Q: The target is the HTH LytTR-type domain-containing protein from Blautia wexlerae, with this sequence: MTLNDVDYLEAQNKQVLVCLSNGTTLKIRELFAKCEGVFTPAKGFFKCHRSYIVNLSHIKQFTRTMVTTGISSVPISRNNYSAFKDAYFSYMFDSNSG

The starting minibinder is: SYKKYYKKLEKLEKLVAKLEKYKSKKSKKLRKRIRRLLREIKKVLRELEKAEDDNDELINKLVRLIHRLIKAVRELRIAVKEEEKN

A model of the two together, with the target as the first chain:
Amino acid sequence: MTLNDVDYLEAQNKQVLVCLSNGTTLKIRELFAKCEGVFTPAKGFFKCHRSYIVNLSHIKQFTRTMVTTGISSVPISRNNYSAFKDAYFSYMFDSNSG
Amino acid sequence: SYKKYYKKLEKLEKLVAKLEKYKSKKSKKLRKRIRRLLREIKKVLRELEKAEDDNDELINKLVRLIHRLIKAVRELRIAVKEEEKN
């Protein structure tokens, strides 16, 4: 598994769900806070909600409250929308300029 | 605001200009497509700047245009590398 295989992460109790682009979901016994240190904005990931980290390069569309990757949608916290939008477009535009 | 993205678009315009020396039909076609996409993206950014609130349709149009741009830039880089082998 590489980072580019991941659509998003979801915090669940003492586990983290890793949802892959192929539709597979992996369960890992890890603290979500540790995943935040691996799945970082520099690597194209953004924590859009207290319980979700999304892969910015896998986003198909979003609204003020939801982001869609593949067939799944995950929530965006109201307070995170502006920062999420900025992170998304900055990341995607920077991907082109390299 | 959206103004900071114009600098990023300018960098891509300069990249395309530097690649004018590659003369294949594929490279020329891709550069033309990229320039068109850049113009469309600028138009959407201007529309977003005029709106008091974000418009979901405009935001998602920008998302679609950026995805097309990324694909076209990637294809141009591949085409340029193929031309360098000749």

A: All structures and outcomes here are computed predictions, not measurements.

Q: The first trial is Y5F/D54G. In the binder's first helix, Tyr5 hydrogen-bonds to the target's Asp86 and rests against its Phe89 and Phe93. Binder loop residue Asp54 bonds to the target's Arg64 backbone or side chain through its own backbone, and to target Tyr81 and Lys85. What happens?

A: Predicted binding is reduced, so the starting design remains the reference, the best so far. Phe5 keeps the aromatic contacts but has no hydroxyl for target Asp86, and Gly54 only grazes target Arg64. Either loss of polar contacts could be responsible.

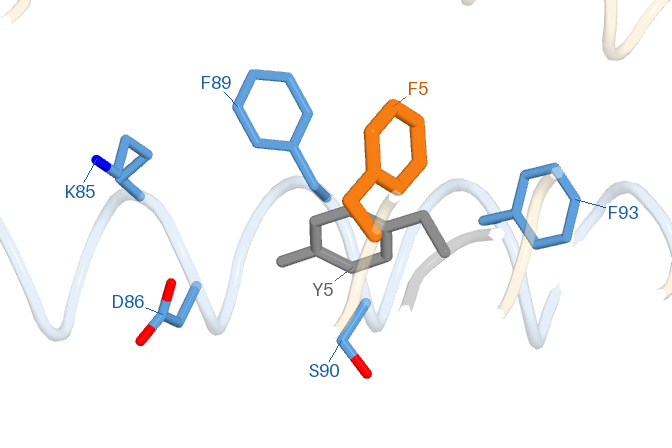
Y5F near target Asp86, Phe89 and Phe93, with the old side chain gray, the new one orange and target residues blue. Only one of the repeated predictions is pictured each time, with dashes for its possible hydrogen bonds; the discussion ignores those that don't recur across predictions.

Q: What about I66V/R77T, in the binder's third helix? Ile66 lies against the target's Phe89 and Phe93, and Arg77 hydrogen-bonds to the backbone of target Gly98.

A: The modelled interface deteriorates. Val66 still meets both rings, while Thr77 has no lasting contact. Threonine is probably too short to replace arginine there, though the two effects cannot be separated.

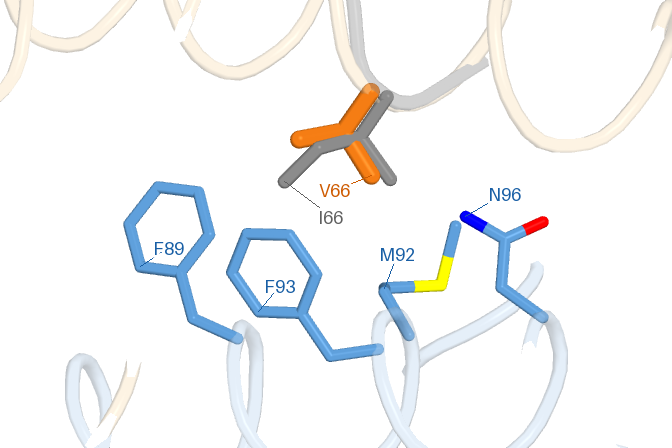
I66V beside target Phe89, Met92, Phe93 and Asn96.

Q: K11R changes a first-helix lysine that has no regular contact with the target. Does it matter?

A: Predicted binding is essentially unchanged, and the reference stands. Arg11 keeps the positive charge and likewise finds no partner.

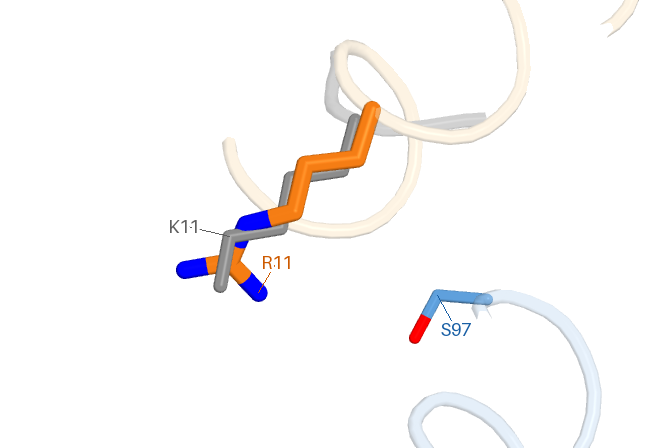
K11R with target Ser97.

Q: How does I66Y fare, replacing the isoleucine that touches target Phe89 and Phe93?

A: It scores below the reference. Tyr66 contacts the same rings, but binder Tyr5 and Ile41 lose target Phe93, and binder Leu12 loses target Asn96. The larger side chain may crowd its neighbours away.

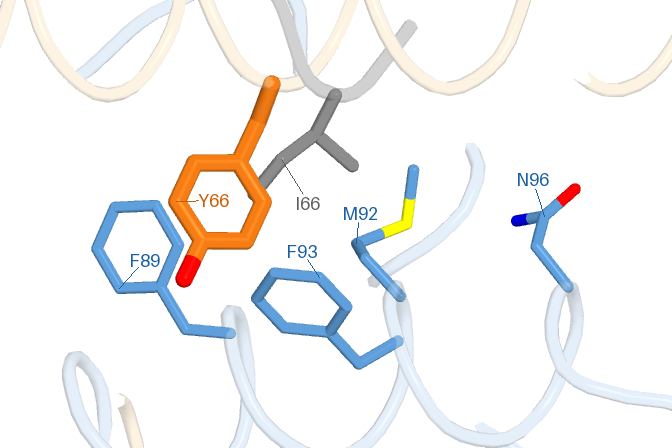
I66Y among target Phe89, Met92, Phe93 and Asn96.

Q: And I66T, at that same position against target Phe89 and Phe93?

A: The modelled interface improves, and this becomes the reference. Thr66 touches target Met92 and Phe93. Elsewhere, binder Asp56 gains a salt bridge to target Arg64, and binder Leu12 moves from target Asn96 to Ser95. A small, partly polar residue may let the helices settle differently.

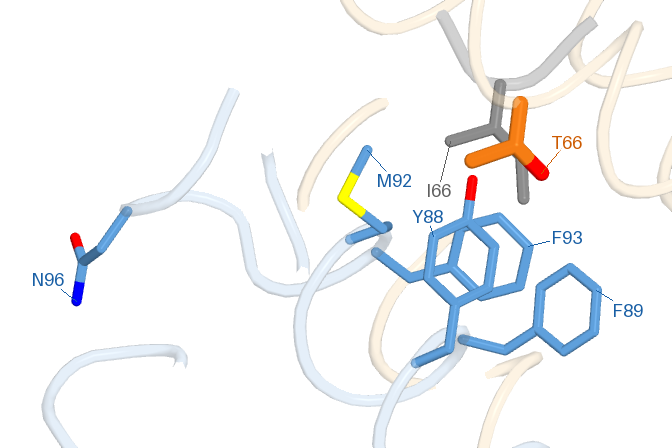
I66T with target Tyr88, Phe89, Met92, Phe93 and Asn96.

Q: L15M alters a first-helix leucine that makes no consistent target contact. What follows?

A: The prediction hardly moves, so Leu15 stays. Methionine brushes the target's Asn96 and Ser97, apparently too lightly to count.

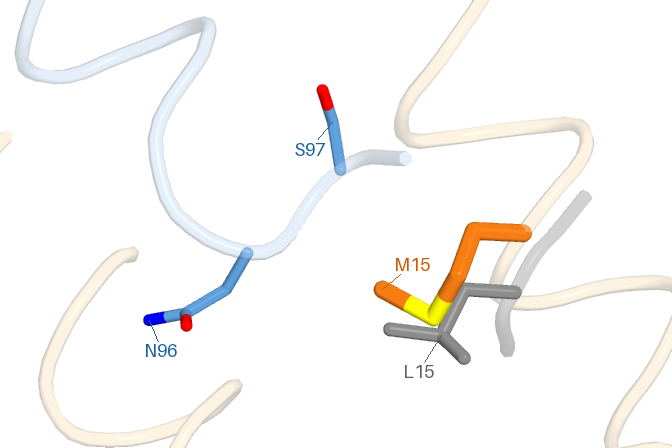
L15M near target Asn96 and Ser97.

Q: T66V replaces the threonine lying against target Met92 and Phe93. What is the result?

A: It is a predicted loss. Val66 contacts target Phe89 and Phe93, as isoleucine does. Valine is nearly threonine's shape, with a methyl for the hydroxyl, so small size alone does not explain threonine's advantage. Polarity may matter, although Thr66 shows no hydrogen bond to the target.

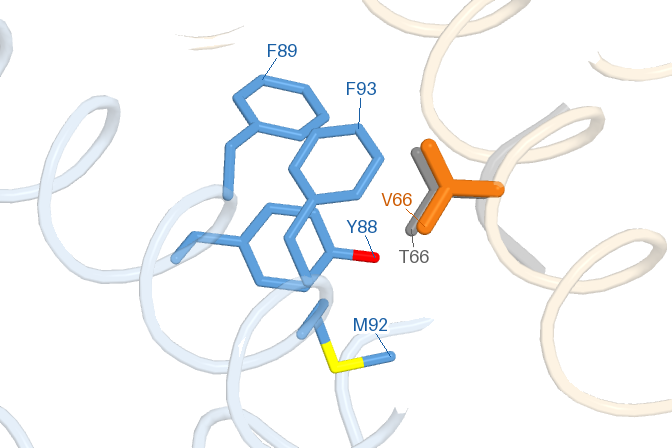
T66V beside target Tyr88, Phe89, Met92 and Phe93.

Q: What does I59P do? The binder's Ile59, early in the third helix, touches target Phe62.

A: The design is less likely to bind, by the model. Pro59 still meets target Phe62, but the binder repositions: its Lys4 and Tyr5 lose their bonds to target Asp86, and its Leu9 leaves target Phe93. Proline lacks a backbone NH and may distort the helix.

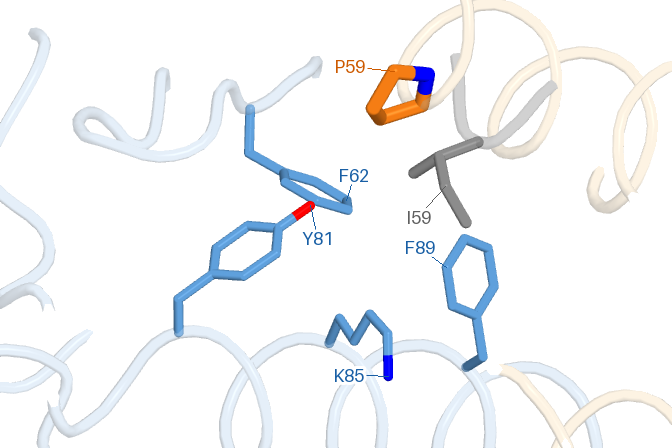
I59P with target Phe62, Tyr81, Lys85 and Phe89.

Q: Next is V73Q, at a third-helix valine with no regular target partner. Any effect?

A: It scores level with the reference and is not kept. Gln73 finds no partner either, which probably explains the indifference.

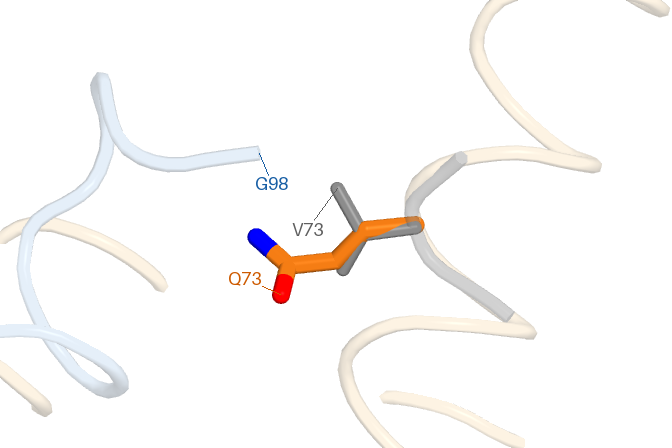
V73Q near target Gly98.

Q: In Y2N/L62I, the binder's Tyr2 only skims target Lys85, while its Leu62, in the third helix, presses against target Phe89. How does the pair do?

A: Predicted binding is sharply reduced. Asn2 is out of contact. Ile62 still reaches target Phe89, but the binder's Val63 no longer does. Isoleucine branches nearer the backbone and may disturb the packing, though neither mutation is isolated.

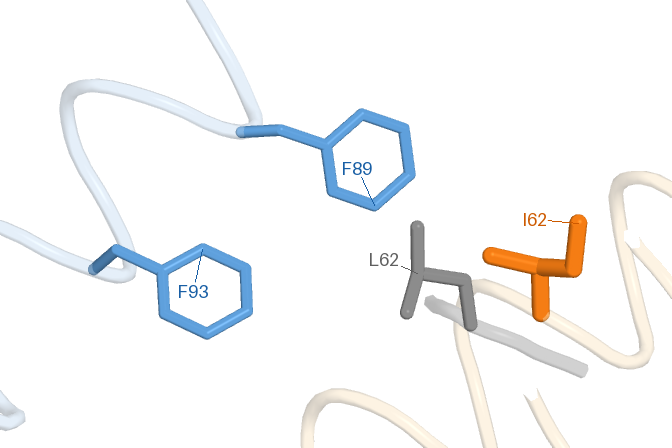
L62I beside target Phe89 and Phe93.

Q: And Y2E/V63L? Binder Tyr2 has that light touch on target Lys85, and binder Val63, in the third helix, nestles among target Phe62, Tyr88 and Phe89.

A: This pair scores below the reference. Glu2 forms no salt bridge, Leu63 trades target Phe89 for Lys60, and binder Tyr5 loses its bond to target Asp86. Leucine may be too long for this aromatic patch, but the loss of Tyr2 could also contribute.

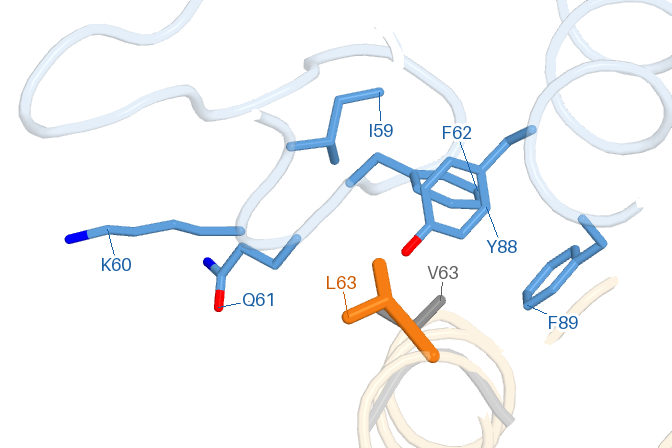
V63L with target Lys60, Phe62, Tyr88 and Phe89.

Q: What about K11Y? In the current reference, binder Lys11 just grazes target Ser95.

A: The modelled interface deteriorates. Tyr11 makes no lasting contact, and binder Lys4 and Tyr5 lose their bonds to target Asp86. Arginine's earlier neutrality hints that a flexible, charged residue suits this site, but the contacts do not explain the distant losses.

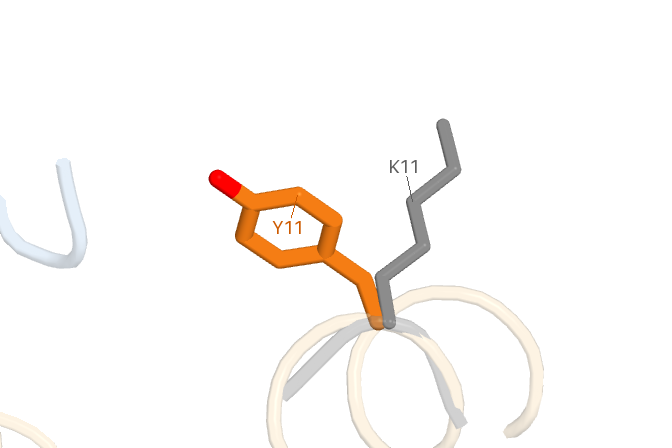
K11Y, with the old binder overlaid on the new pose and no target residue near enough to draw.

Q: D54R/I70V changes the binder's loop and third helix. Asp54 has a salt bridge to target Lys85 and a backbone hydrogen bond with target Arg64, and Ile70 touches target Met92. What comes of it?

A: A predicted gain, and both mutations enter the reference. Arg54 only brushes target Arg64, Val70 keeps target Met92, and binder Asp53 takes over the salt bridge to target Lys85. That handover may cushion the charge reversal, but neither mutation can be credited alone.

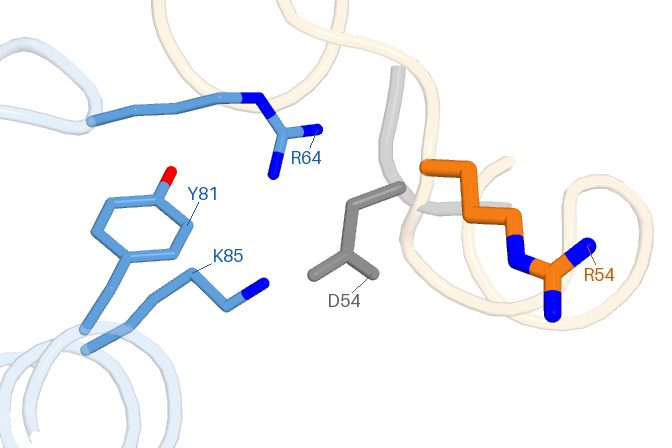
D54R near target Arg64, Tyr81 and Lys85.

Q: Then D53Q/V70F, where binder Asp53 pairs with target Lys85 and binder Val70 sits against target Met92?

A: By the model, this design is far less likely to bind. It cannot be placed reliably on the target, so no new contacts can be trusted. Glutamine removes a charge and phenylalanine adds considerable bulk, and either might upset the fit.

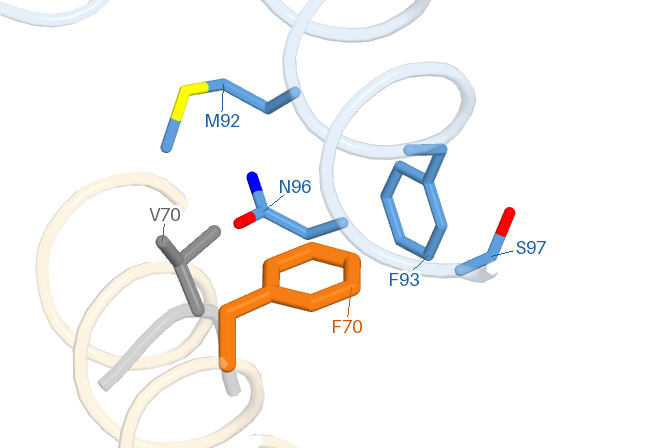
V70F with target Met92, Phe93, Asn96 and Ser97.

Q: I41L is in the binder's second helix, where Ile41 reaches target Phe93. How does it compare?

A: It scores far below the reference. Leu41 loses the contact with that ring. This seems too little to explain so large a drop, and the altered branching may also affect how the binder's helices fit together.

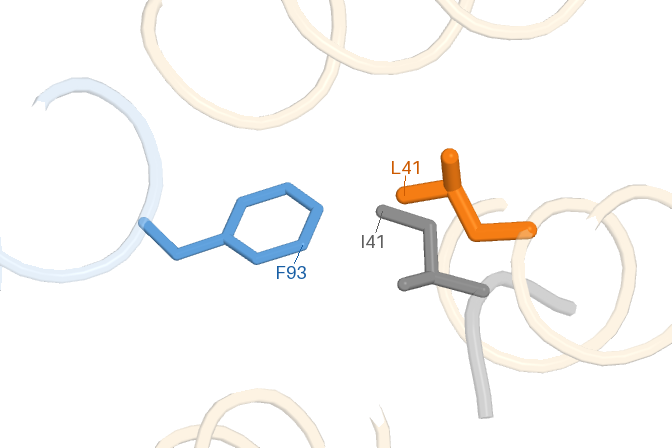
I41L and target Phe93.

Q: What of N60K/V63R, in the third helix? Binder Asn60 lightly touches target Phe62, and binder Val63 contacts target Phe62, Tyr88 and Phe89.

A: Predicted binding is reduced. The binder's Lys60 skims target Gln61, while Arg63 keeps the aromatic contacts and hydrogen-bonds to target Tyr88 and the target's Lys60 backbone. However, the binder sits differently, and its Lys4 and Tyr5 lose their bonds to target Asp86. Accommodating the longer side chains may cost more than the new bonds provide.

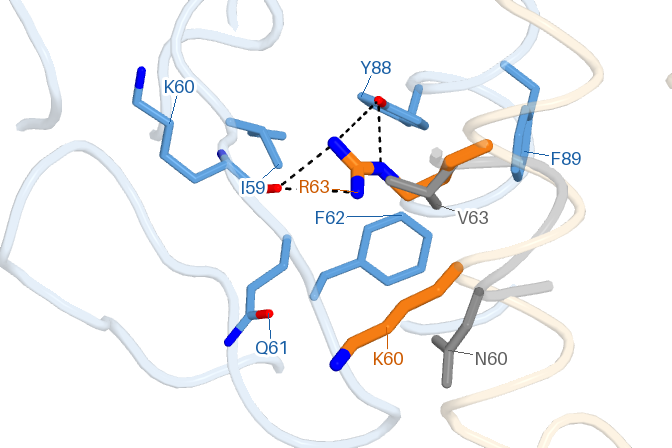
N60K/V63R with target Lys60, Gln61, Phe62, Tyr88 and Phe89.

Q: L45A shortens a second-helix leucine in faint contact with target Phe93. What does the model say?

A: Predicted binding is about the same, and Leu45 is retained. Ala45 is out of reach of the target, and the binder moves, exchanging its Tyr5 bond to target Asp86 for contacts from its first few residues. The gains and losses may cancel.

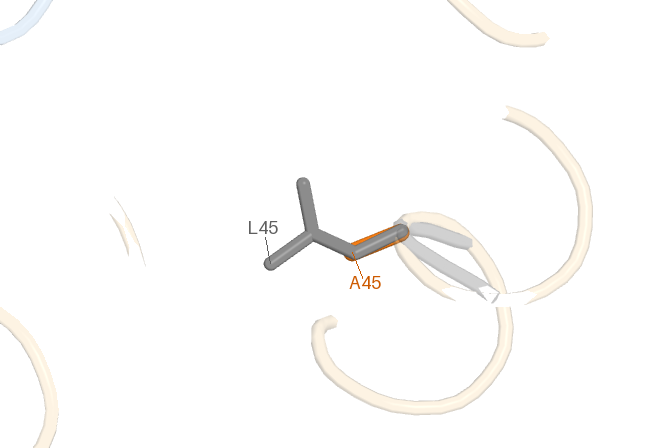
L45A, with the old binder superimposed on the new pose and no target residue close enough to show.

Q: How about L12F, in the first helix, where Leu12 rests against target Ser95?

A: The modelled interface improves, making this the reference. Phe12 spans target Phe93, Asn96 and Ser97, while binder Val70 moves from target Met92 to Asn96. The broad ring probably covers this end of the target's helix more fully, even though binder Ile41 loses its contact with target Phe93.

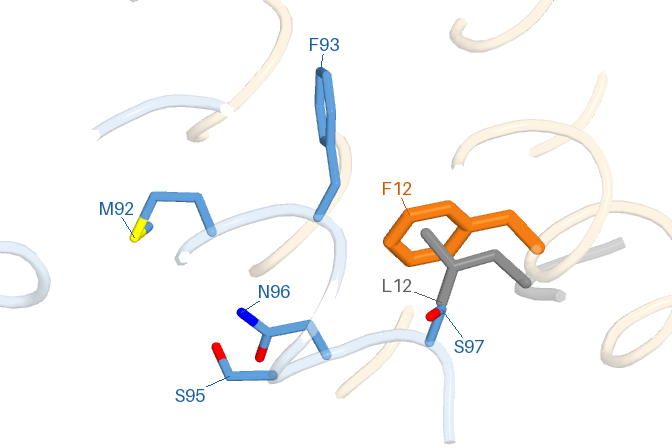
L12F with target Met92, Phe93, Ser95, Asn96 and Ser97.

Q: D53M replaces the loop aspartate that forms a salt bridge with target Lys85. What happens?

A: There is no appreciable predicted change, so Asp53 stays. Met53 makes no lasting contact, so the salt bridge appears dispensable here. That casts suspicion on V70F in the earlier D53Q/V70F pair, without proving it responsible.

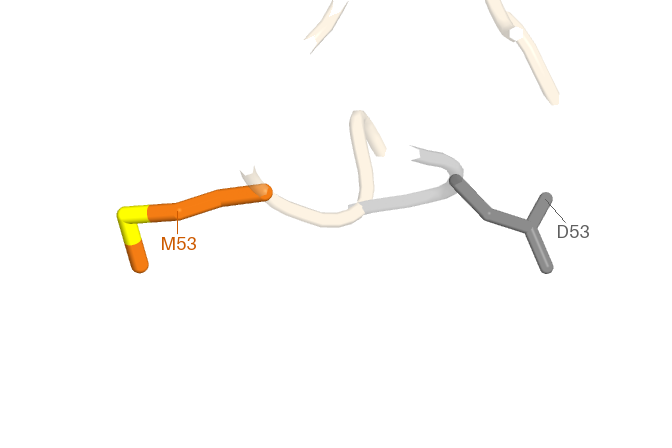
D53M, with the old binder overlaid on the new pose and no target residue within drawing range.

Q: Which design is best overall?

A: The one carrying L12F/D54R/T66 in place of the original residues, together with Val70; relative to the start, that is L12F/D54R/I66T/I70V. It scores far above the starting design, with a confidently predicted interface. Its sequence is: SYKKYYKKLEKFEKLVAKLEKYKSKKSKKLRKRIRRLLREIKKVLRELEKAEDRNDELINKLVRLTHRLVKAVRELRIAVKEEEKN

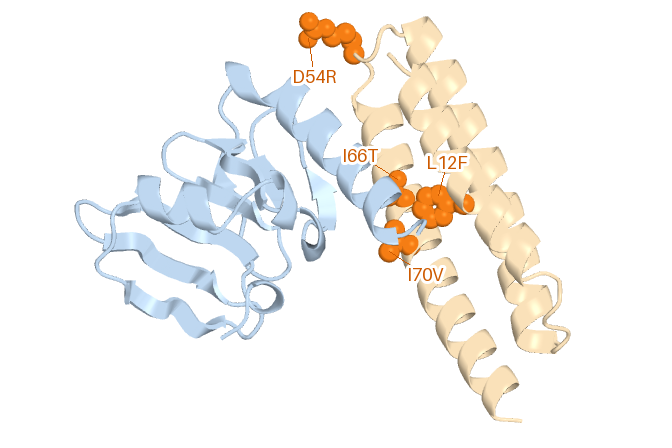
The final complex, with the target pale blue, the binder pale orange and the side chains that differ from the start as orange spheres.

Q: What does this target want from a binder?

A: The predictions favor close-fitting coverage of the target's Phe62, Tyr88, Phe89, Met92 and Phe93. The binder's first helix supplies Tyr5, Leu9 and an aromatic ring at position 12. Its third supplies the aliphatic Ile59, Leu62 and Val63, with a small, polar threonine at 66 and valine at 70.

Around that core, the best model has polar partners. Binder Lys4 and Tyr5 bond to target Asp86, binder Lys8 to target Asp94, and binder Asp56 to target Arg64. Binder His67 bonds to target Tyr88, and binder Arg77 reaches the backbone of the target's tail. Most of these are not tested individually.

On the binder, the predictions argue against proline at 59, leucine at 41, tyrosine at 11, and valine, isoleucine or tyrosine at 66. Larger residues at 63 and 70 and isoleucine at 62 are also suspect, though seen only in paired mutations. The substitutions tried singly at 15, 45, 53 and 73 make little predicted difference.